The target is the glycine cleavage system H protein from Actinomycetes, a small carrier protein that takes part in glycine breakdown.

Target sequence: MIPEELRYTDEHAWVATKTDVLVRVGVTEYAQQQYGEVAAVRLPEVGDRVEVGAAVGEVDADDTADLYAPVSGEVVAVNDAVAEQADLLNSDPYGEGWLYEVEVDDPDALEALLDADAYQSITAA

The binder is a nanobody (VHH) of 121 residues, starting as: QVQLQESGGGLVQPGGSLRLSCAASGRTDNIASMSWFRQAPGKEREFVATAFWSSGGTFYADSVQGRFTVSRDNAKNTVYLQMNSLKPEDTAVYYCAILIREDRFGAELYWGQGTQVTVSS

The two are predicted to dock like this:
């Protein structure tokens, strides 16, 4: 499932715009299926600067996989529930499985993200 | 609930200066950032500047970089915008916004009522 209202990266992050400069970030259902059952998630910390394309966290599943930032900005919130219970990521990757939120440096950077159709093309190949 | 009170707007000549203030009250125990936006007549609201609470950093729109300075007073939950070298295109209603962390719900943005800044040539 690929929600039409979200934006995506080729590293399988989804991005939801909450306000003018605030975005929520998670991993797609496709990514979760590729990881297998996620046992733990290591999130960035509130106050961290993140740069688009840089590793900012990890998931522990069959192997360890890096999480890459979809945008540049400052981390303003993290989902402590997923850090305590990684099963939220496995069962609800687009909902309660969200990972962190960023106040973006440049709202125009969101235009570089993939829409649902473009992302589906990547995962279908 | 959080309330925001902007002040310091007014009429100024081109090249002049103004200092805006925005004080937050009510539920202010988990501030992520306080920001300034502006909306000129007939235009969409646009970002101006942010002061981050956790990092202590700041960020500015290109159009105001070098002319505006955002600062904060954590003890008073107040953000300031020092506006120098004002131009007619800076004429707008300036809005304060506060981003508050809501535990399991992430961050939420709240808006002030705005204060008018007019730069008359």
């Amino acid at each position: 499932m690929i929600p039409e209202e979200l934006r995506y990266t080729d590293e399988h992050a989804w991005v939801a715009t909450k306000t003018d400069v605030l975005v929520r970030v998670g991993v797609t259902e496709y990514a979760q299926q590729q990881y297998g059952e996620v046992a733990a998630v290591r999130l960035p910390e509130v106050g961290d600067r993140v740069e688009v394309g840089a590793a900012v966290g990890e998931v522990d599943a069959d192997d360890t996989a890096d999480l890459y930032a979809p945008v540049s900005g400052e981390v303003v919130a993290v989902n402590d529930a997923v850090a305590e219970q990684a099963d939220l990521l496995n069962s609800d990757p687009y909902g309660e499985g969200w990972l962190y939120e960023v106040e973006v440096d440049d709202p125009d950077a969101l235009e570089a993200l993939l829409d649902a159709d473009a992302y589906q093309s990547i995962t279908a190949a | 609930q959080v309330q925001l009170q902007e002040s310091g707007g007014g009429l100024v000549q081109p090249g002049g200066s103004l200092r805006l203030s925005c004080a937050a009250s009510g539920r202010t125990d988990n501030i992520a950032s306080m920001s300034w936006f502006r909306q000129a007549p007939g235009k969409e609201r646009e970002f101006v500047a942010t002061a981050f609470w956790s990092s202590g950093g700041t960020f500015y729109a290109d159009s105001v970089q070098g002319r505006f300075t955002v600062s904060r007073d954590n003890a008073k939950n107040t953000v300031y915008l020092q506006m120098n070298s004002l131009k007619p295109e800076d004429t707008a209603v300036y809005y304060c916004a506060i981003l508050i962390r809501e535990d399991r719900f992430g961050a939420e943005l709240y808006w002030g009522q705005g204060t008018q800044v007019t730069v008359s040539s």

Residues are numbered sequentially along each chain, not by an antibody scheme. The site on the target consists mostly of strands and loops, where hydrophobic Val21, Leu22, Val46 and Val76 lie among acidic Asp20, Glu74, Glu103 and Asp105. The starting nanobody meets it with all three CDR loops and part of its framework. Every structure and effect described here is a computed prediction, with no binding measurements behind it. Each round applies a few changes to the best design so far, called the reference.

Round 1 makes A32N+R101I+F105T, and predicted affinity is higher. In CDR1, Ala32 rested against target Val76, whereas Asn32 hydrogen-bonds to target Glu103, its amide being a natural donor to a carboxylate. In CDR3, Ile101 keeps a hydrophobic contact with target Val76 but gives up the arginine's other contacts, and Thr105 loses a backbone hydrogen bond to target Arg24. The whole nanobody also shifts, so no single change can take the credit. This design becomes the reference.

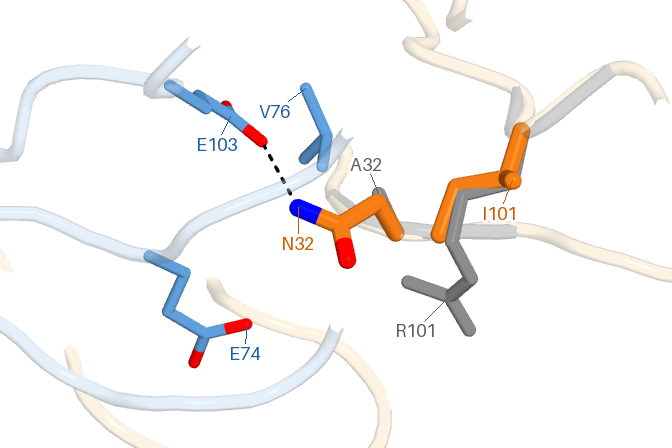
R101I and A32N beside target Glu74, Val76 and Glu103, with old side chains gray, new ones orange and target residues blue. Dashes in these pictures mark polar contacts in a single prediction; some don't hold up in repeat predictions, and the text doesn't count them.

With F59L+G106F+L109I in round 2, predicted affinity is much lower. In the reference, CDR2 Phe59 lies against target Asp105, while in CDR3 Gly106 grazes target Ala77 and Leu109 covers target Thr19 and Val21. The variant cannot be placed reliably on the target, so it has no new contacts to interpret.

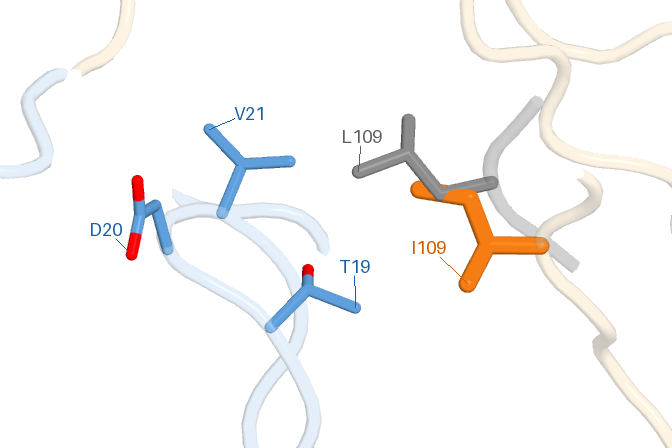
L109I near target Thr19, Asp20 and Val21.

Round 3, F59W+L99E+I101F, gives far lower predicted affinity and no dependable binding mode. CDR3 Leu99 sits against target Glu103, so a glutamate there could bring two negative charges together. The larger rings at binder positions 59 and 101 might also crowd target Asp105 and Val76.

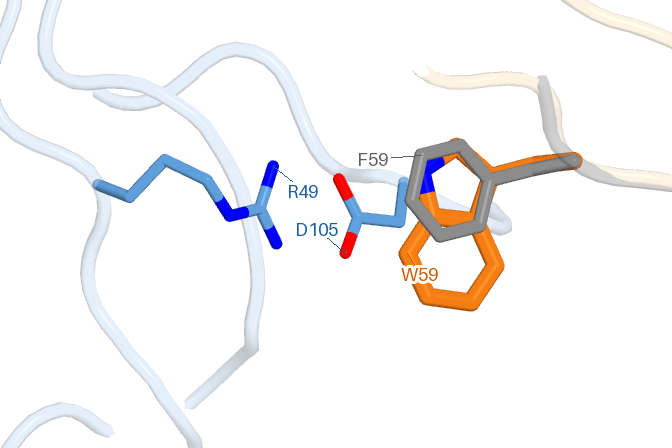
F59W overlaid on the reference pose, with target Arg49 and Asp105.

Round 4 tries F52S+F59N+L109N, and predicted affinity drops sharply. The reference's CDR2 Phe52 spans target Glu74, Glu103 and Asp105, with binder Phe59 also reaching that aspartate. Swapping both rings and binder Leu109 for small polar side chains probably removes too much packing surface, though the resulting complex is too uncertain to confirm this.

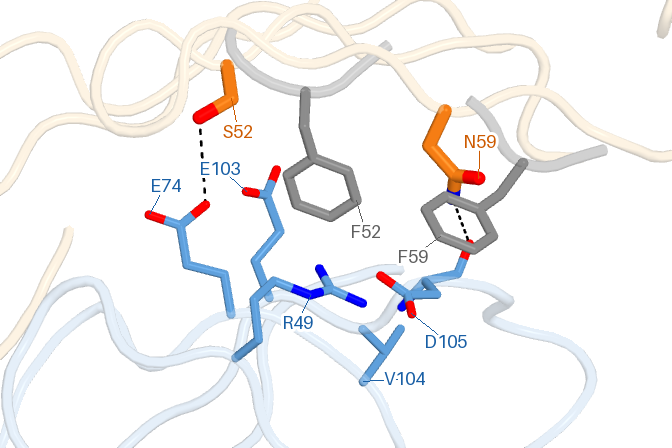
F52S and F59N with target Glu74, Glu103 and Asp105.

For N32A+G106T+L109H, in round 5, predicted affinity is much lower. Alanine cannot make the hydrogen bond from binder Asn32 to target Glu103, and histidine is a more polar partner than leucine for target Val21. Either could matter, but no trustworthy pose emerges.

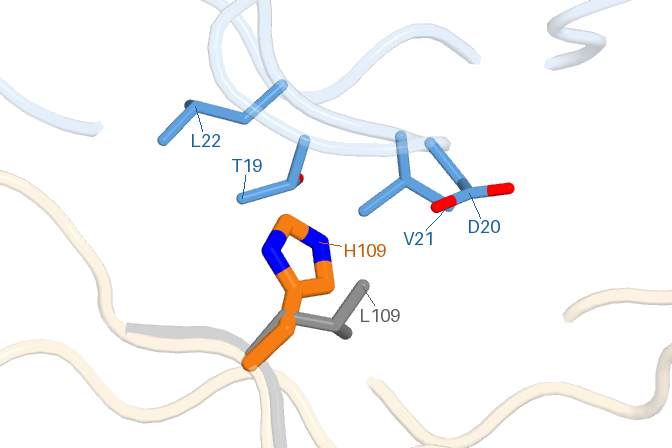
L109H overlaid on the reference pose, near target Thr19, Val21 and Leu22.

Round 6 brings S35N+G106P and a large fall in predicted affinity. CDR1 position 35 only brushes target Val21 and Glu103 with either side chain, and Pro106 loses the glycine's faint contact with target Ala77. These small differences hardly explain the result. Proline may reshape CDR3, and contacts do rearrange elsewhere, with framework Phe37 leaving target Asp20.

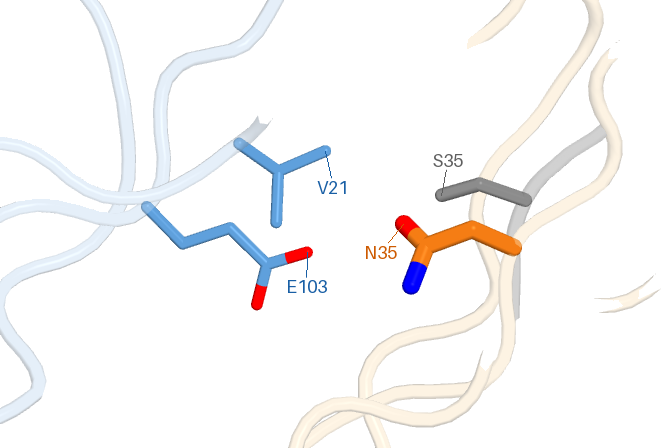
S35N beside target Val21 and Glu103.

In round 7, S33R+L99Y+L109P leaves predicted affinity far lower. CDR1 Ser33 hydrogen-bonds to target Glu103, which binder Leu99 also touches. Arginine might seem a good match for that acid, but two bulky replacements may not fit around it, and proline constrains the backbone at binder position 109. The variant finds no convincing placement.

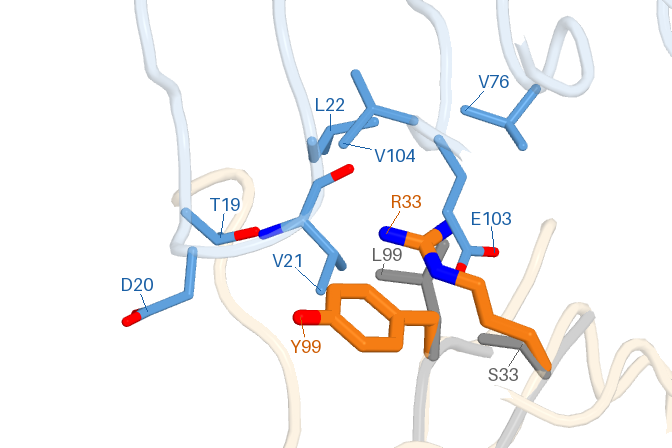
S33R and L99Y overlaid on the reference pose, among target Leu22, Val76 and Glu103.

Round 8 introduces S55E+G106T, and predicted affinity rises. CDR2 Ser55 had a hydrogen bond to target Glu74, while Glu55 makes no lasting contact, and binder Thr106 still only grazes target Ala77. The gain may be indirect: binder Leu99 now reaches target Leu22 and Val76, and binder Ile101 reaches target Val46, covering more hydrophobic surface. G106T was also present in round 5, so it is unlikely to explain that loss alone. Both changes enter the reference.

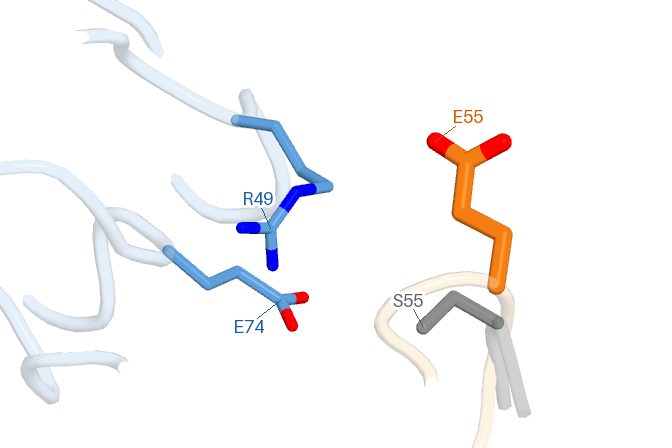
S55E with target Arg49 and Glu74.

After F59M+T105F in round 9, predicted affinity is much lower than for the updated reference. There, binder Thr105 has come to rest on target Asp80, and binder Phe59 still meets target Asp105. The variant's pose is unresolved. Flexible methionine may be a poor substitute for the flat ring, but restoring the original Phe105 could also contribute.

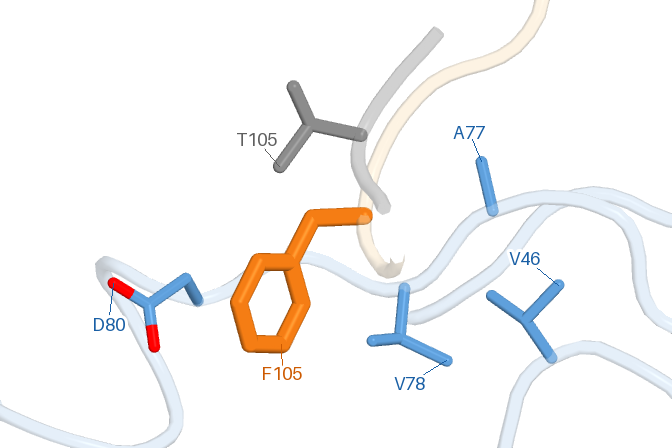
T105F near target Ala77, Val78 and Asp80.

Round 10 tests S33G+T105R, which lowers predicted affinity greatly. Binder Gly33 has no hydroxyl to bond with target Glu103, and binder Arg105 does not keep the contact with target Asp80, despite its complementary charge. CDR3 also loses packing against target Val46 and Val76, and a backbone hydrogen bond from its Arg104 to target Val78, suggesting that the loop is less well seated.

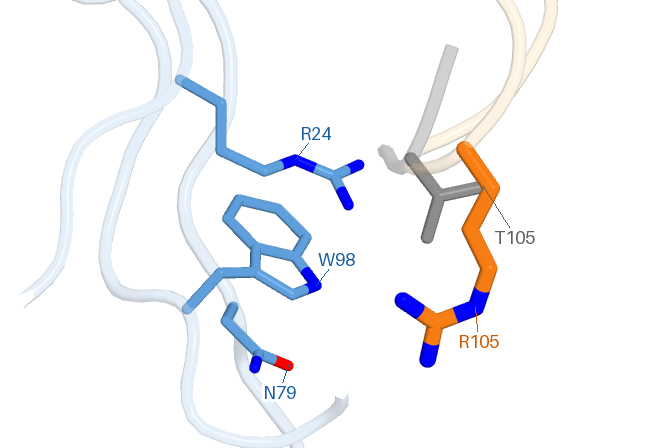
T105R with target Arg24, Asn79 and Trp98.

Round 11 combines S33L+F52L+S54T, and predicted affinity is far lower. The changes remove a hydrogen-bond donor and an aromatic ring that both meet target Glu103, whereas CDR2 Ser54 only skims target Glu74. Disturbing the partners of target Glu103 seems the likelier cause, although there is no reliable structure to check.

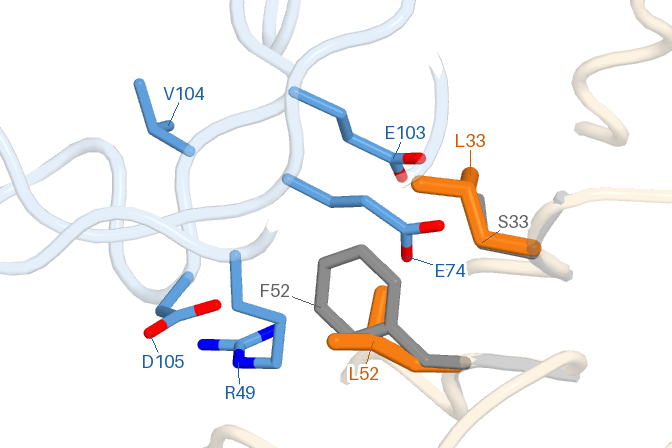
F52L and S33L overlaid on the reference pose, by target Glu74, Glu103 and Asp105.

With N32M+F52V+F59L, round 12 sees predicted affinity fall steeply. Methionine cannot reproduce the asparagine's hydrogen bond to target Glu103, and the CDR2 rings over target Glu103 and Asp105 become smaller branched groups. The binding mode is left uncertain. Hydrophobic character alone seems insufficient for this set of positions.

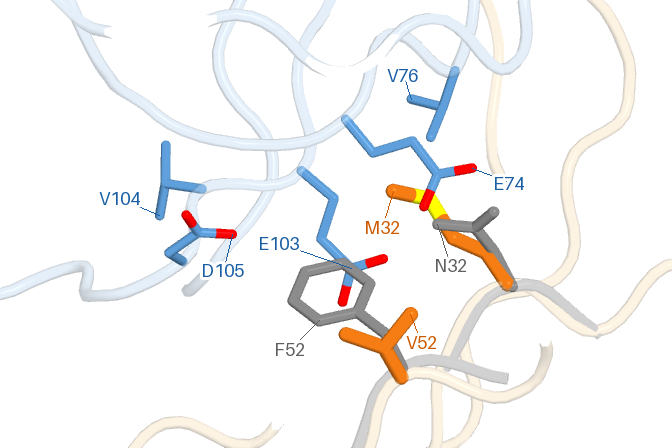
N32M and F52V overlaid on the reference pose, with target Glu74, Val76 and Glu103.

Round 13 makes N32E+S33T+L99I, for a much lower predicted affinity. All three original side chains contact target Glu103, and binder Glu32 would face it with a like charge in place of a donor. The other two changes look mild but add branching close to the backbone. Without a credible pose, repulsion and crowding both remain conjectures.

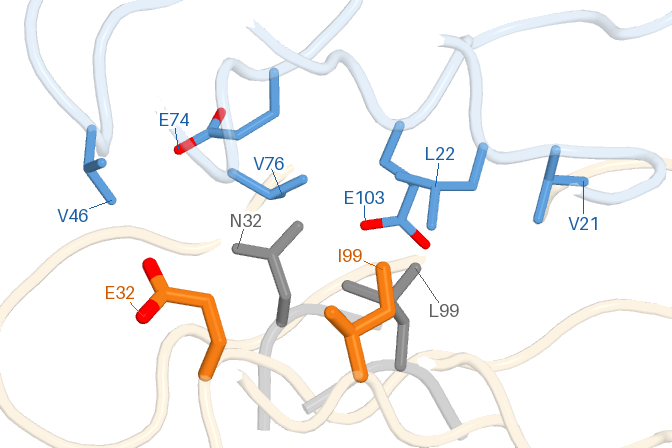
L99I and N32E among target Leu22, Glu74, Val76 and Glu103.

Round 14 applies F52Y+E55S+D103S, and predicted affinity is higher. Binder Tyr52 keeps the ring against target Glu103, also touches target Glu74, and adds hydrogen bonds to the target's Glu103 backbone and Asp105. The restored binder Ser55 only skims target Glu74, and CDR3 Ser103 is as marginal against target Val76 as the aspartate was. Binder Asn32 gains a hydrogen bond to target Glu74 and packing against target Val76. The tyrosine hydroxyl is an appealing explanation, but removing two negative charges near an acidic surface may help too. All three changes are carried forward.

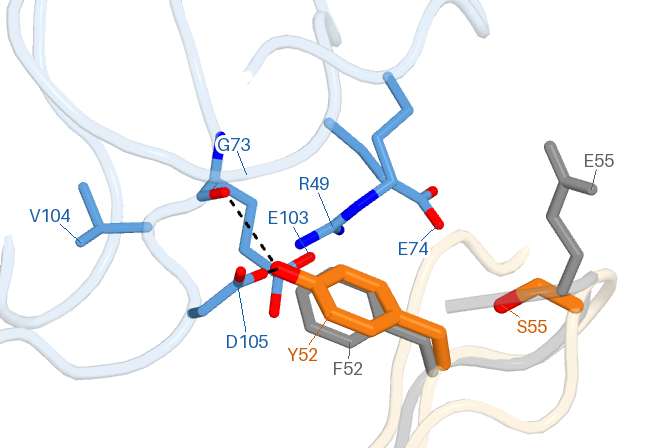
F52Y and E55S beside target Glu74, Glu103 and Asp105.

In round 15, N32L+T50W+F59Y sends predicted affinity far lower, with no clear binding arrangement. Leucine cannot form the hydrogen bonds that binder Asn32 makes to target Glu74 and Glu103. CDR2 Thr50 has only slight contact with target Glu103, but that need not mean there is room for tryptophan. The effect of binder Tyr59 cannot be separated out.

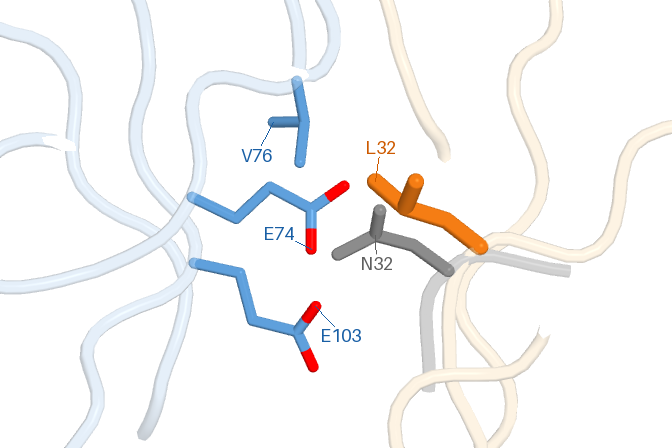
N32L with target Glu74, Val76 and Glu103.

Round 16 pairs N32D+L109V, and predicted affinity is much lower. Binder Asp32 has nearly the shape of asparagine, but puts a negative charge beside target Glu74 and Glu103 where there were hydrogen bonds. The shorter binder Val109 keeps target Thr19 and loses Val21, while binder Tyr52 loses its bond to the target backbone. Repulsion is a plausible cause, perhaps compounded by thinner packing.

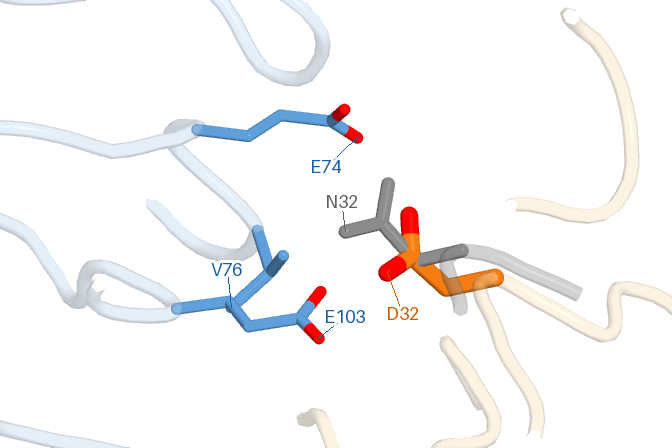
N32D near target Glu74, Val76 and Glu103.

For R104E+T106V in round 17, predicted affinity drops a long way. CDR3 Arg104 formed salt bridges with target Glu45 and Asp80 and paired its backbone with target Val78. Binder Glu104 has only a backbone hydrogen bond to target Lys18, and binder Val106 has no persistent contact. The nanobody shifts, and its Asn32 loses target Glu74 and Val76, as might be expected if the reversed charge drives CDR3 off the acidic patch.

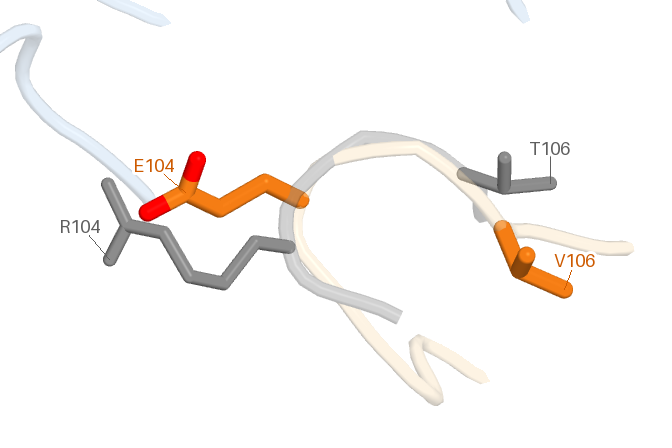
R104E and T106V, with the reference binder overlaid on the variant's pose.

The best design overall comes from round 14, with far higher predicted affinity than the start and a confidently modelled interface. It carries A32N+F52Y+R101I+D103S+F105T+G106T, position 55 having returned to serine.

Final sequence: QVQLQESGGGLVQPGGSLRLSCAASGRTDNINSMSWFRQAPGKEREFVATAYWSSGGTFYADSVQGRFTVSRDNAKNTVYLQMNSLKPEDTAVYYCAILIIESRTTAELYWGQGTQVTVSS

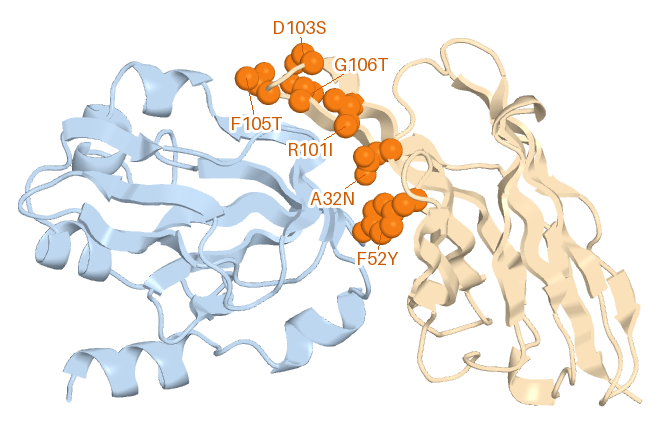
The final complex, with the target pale blue, the binder pale orange and side chains that differ from the start as orange spheres.

The predictions favor a binder that surrounds target Glu74, Glu103 and Asp105 with compact neutral hydrogen-bond donors and aromatic rings: Asn32 and Ser33 in CDR1, and Tyr52 and Phe59 in CDR2. In CDR3 they favor aliphatic Leu99, Ile101 and Leu109 over the target's Val21, Leu22, Val46 and Val76, along with a positive Arg104 facing target Glu45 and Asp80. Framework Phe37, Arg45 and Trp111 complete the interface around target Asp20, though they were never varied.

The predictions argue against acidic side chains at binder positions 32, 99 and 104, against losing the small hydroxyl side chain at 33, and against giving up the rings at 52 and 59. Every variant that replaces binder Phe59 or Leu109, even conservatively, has much lower predicted affinity. Because changes always came in groups, these preferences are inferences, best supported where the outcomes and the modelled contacts agree.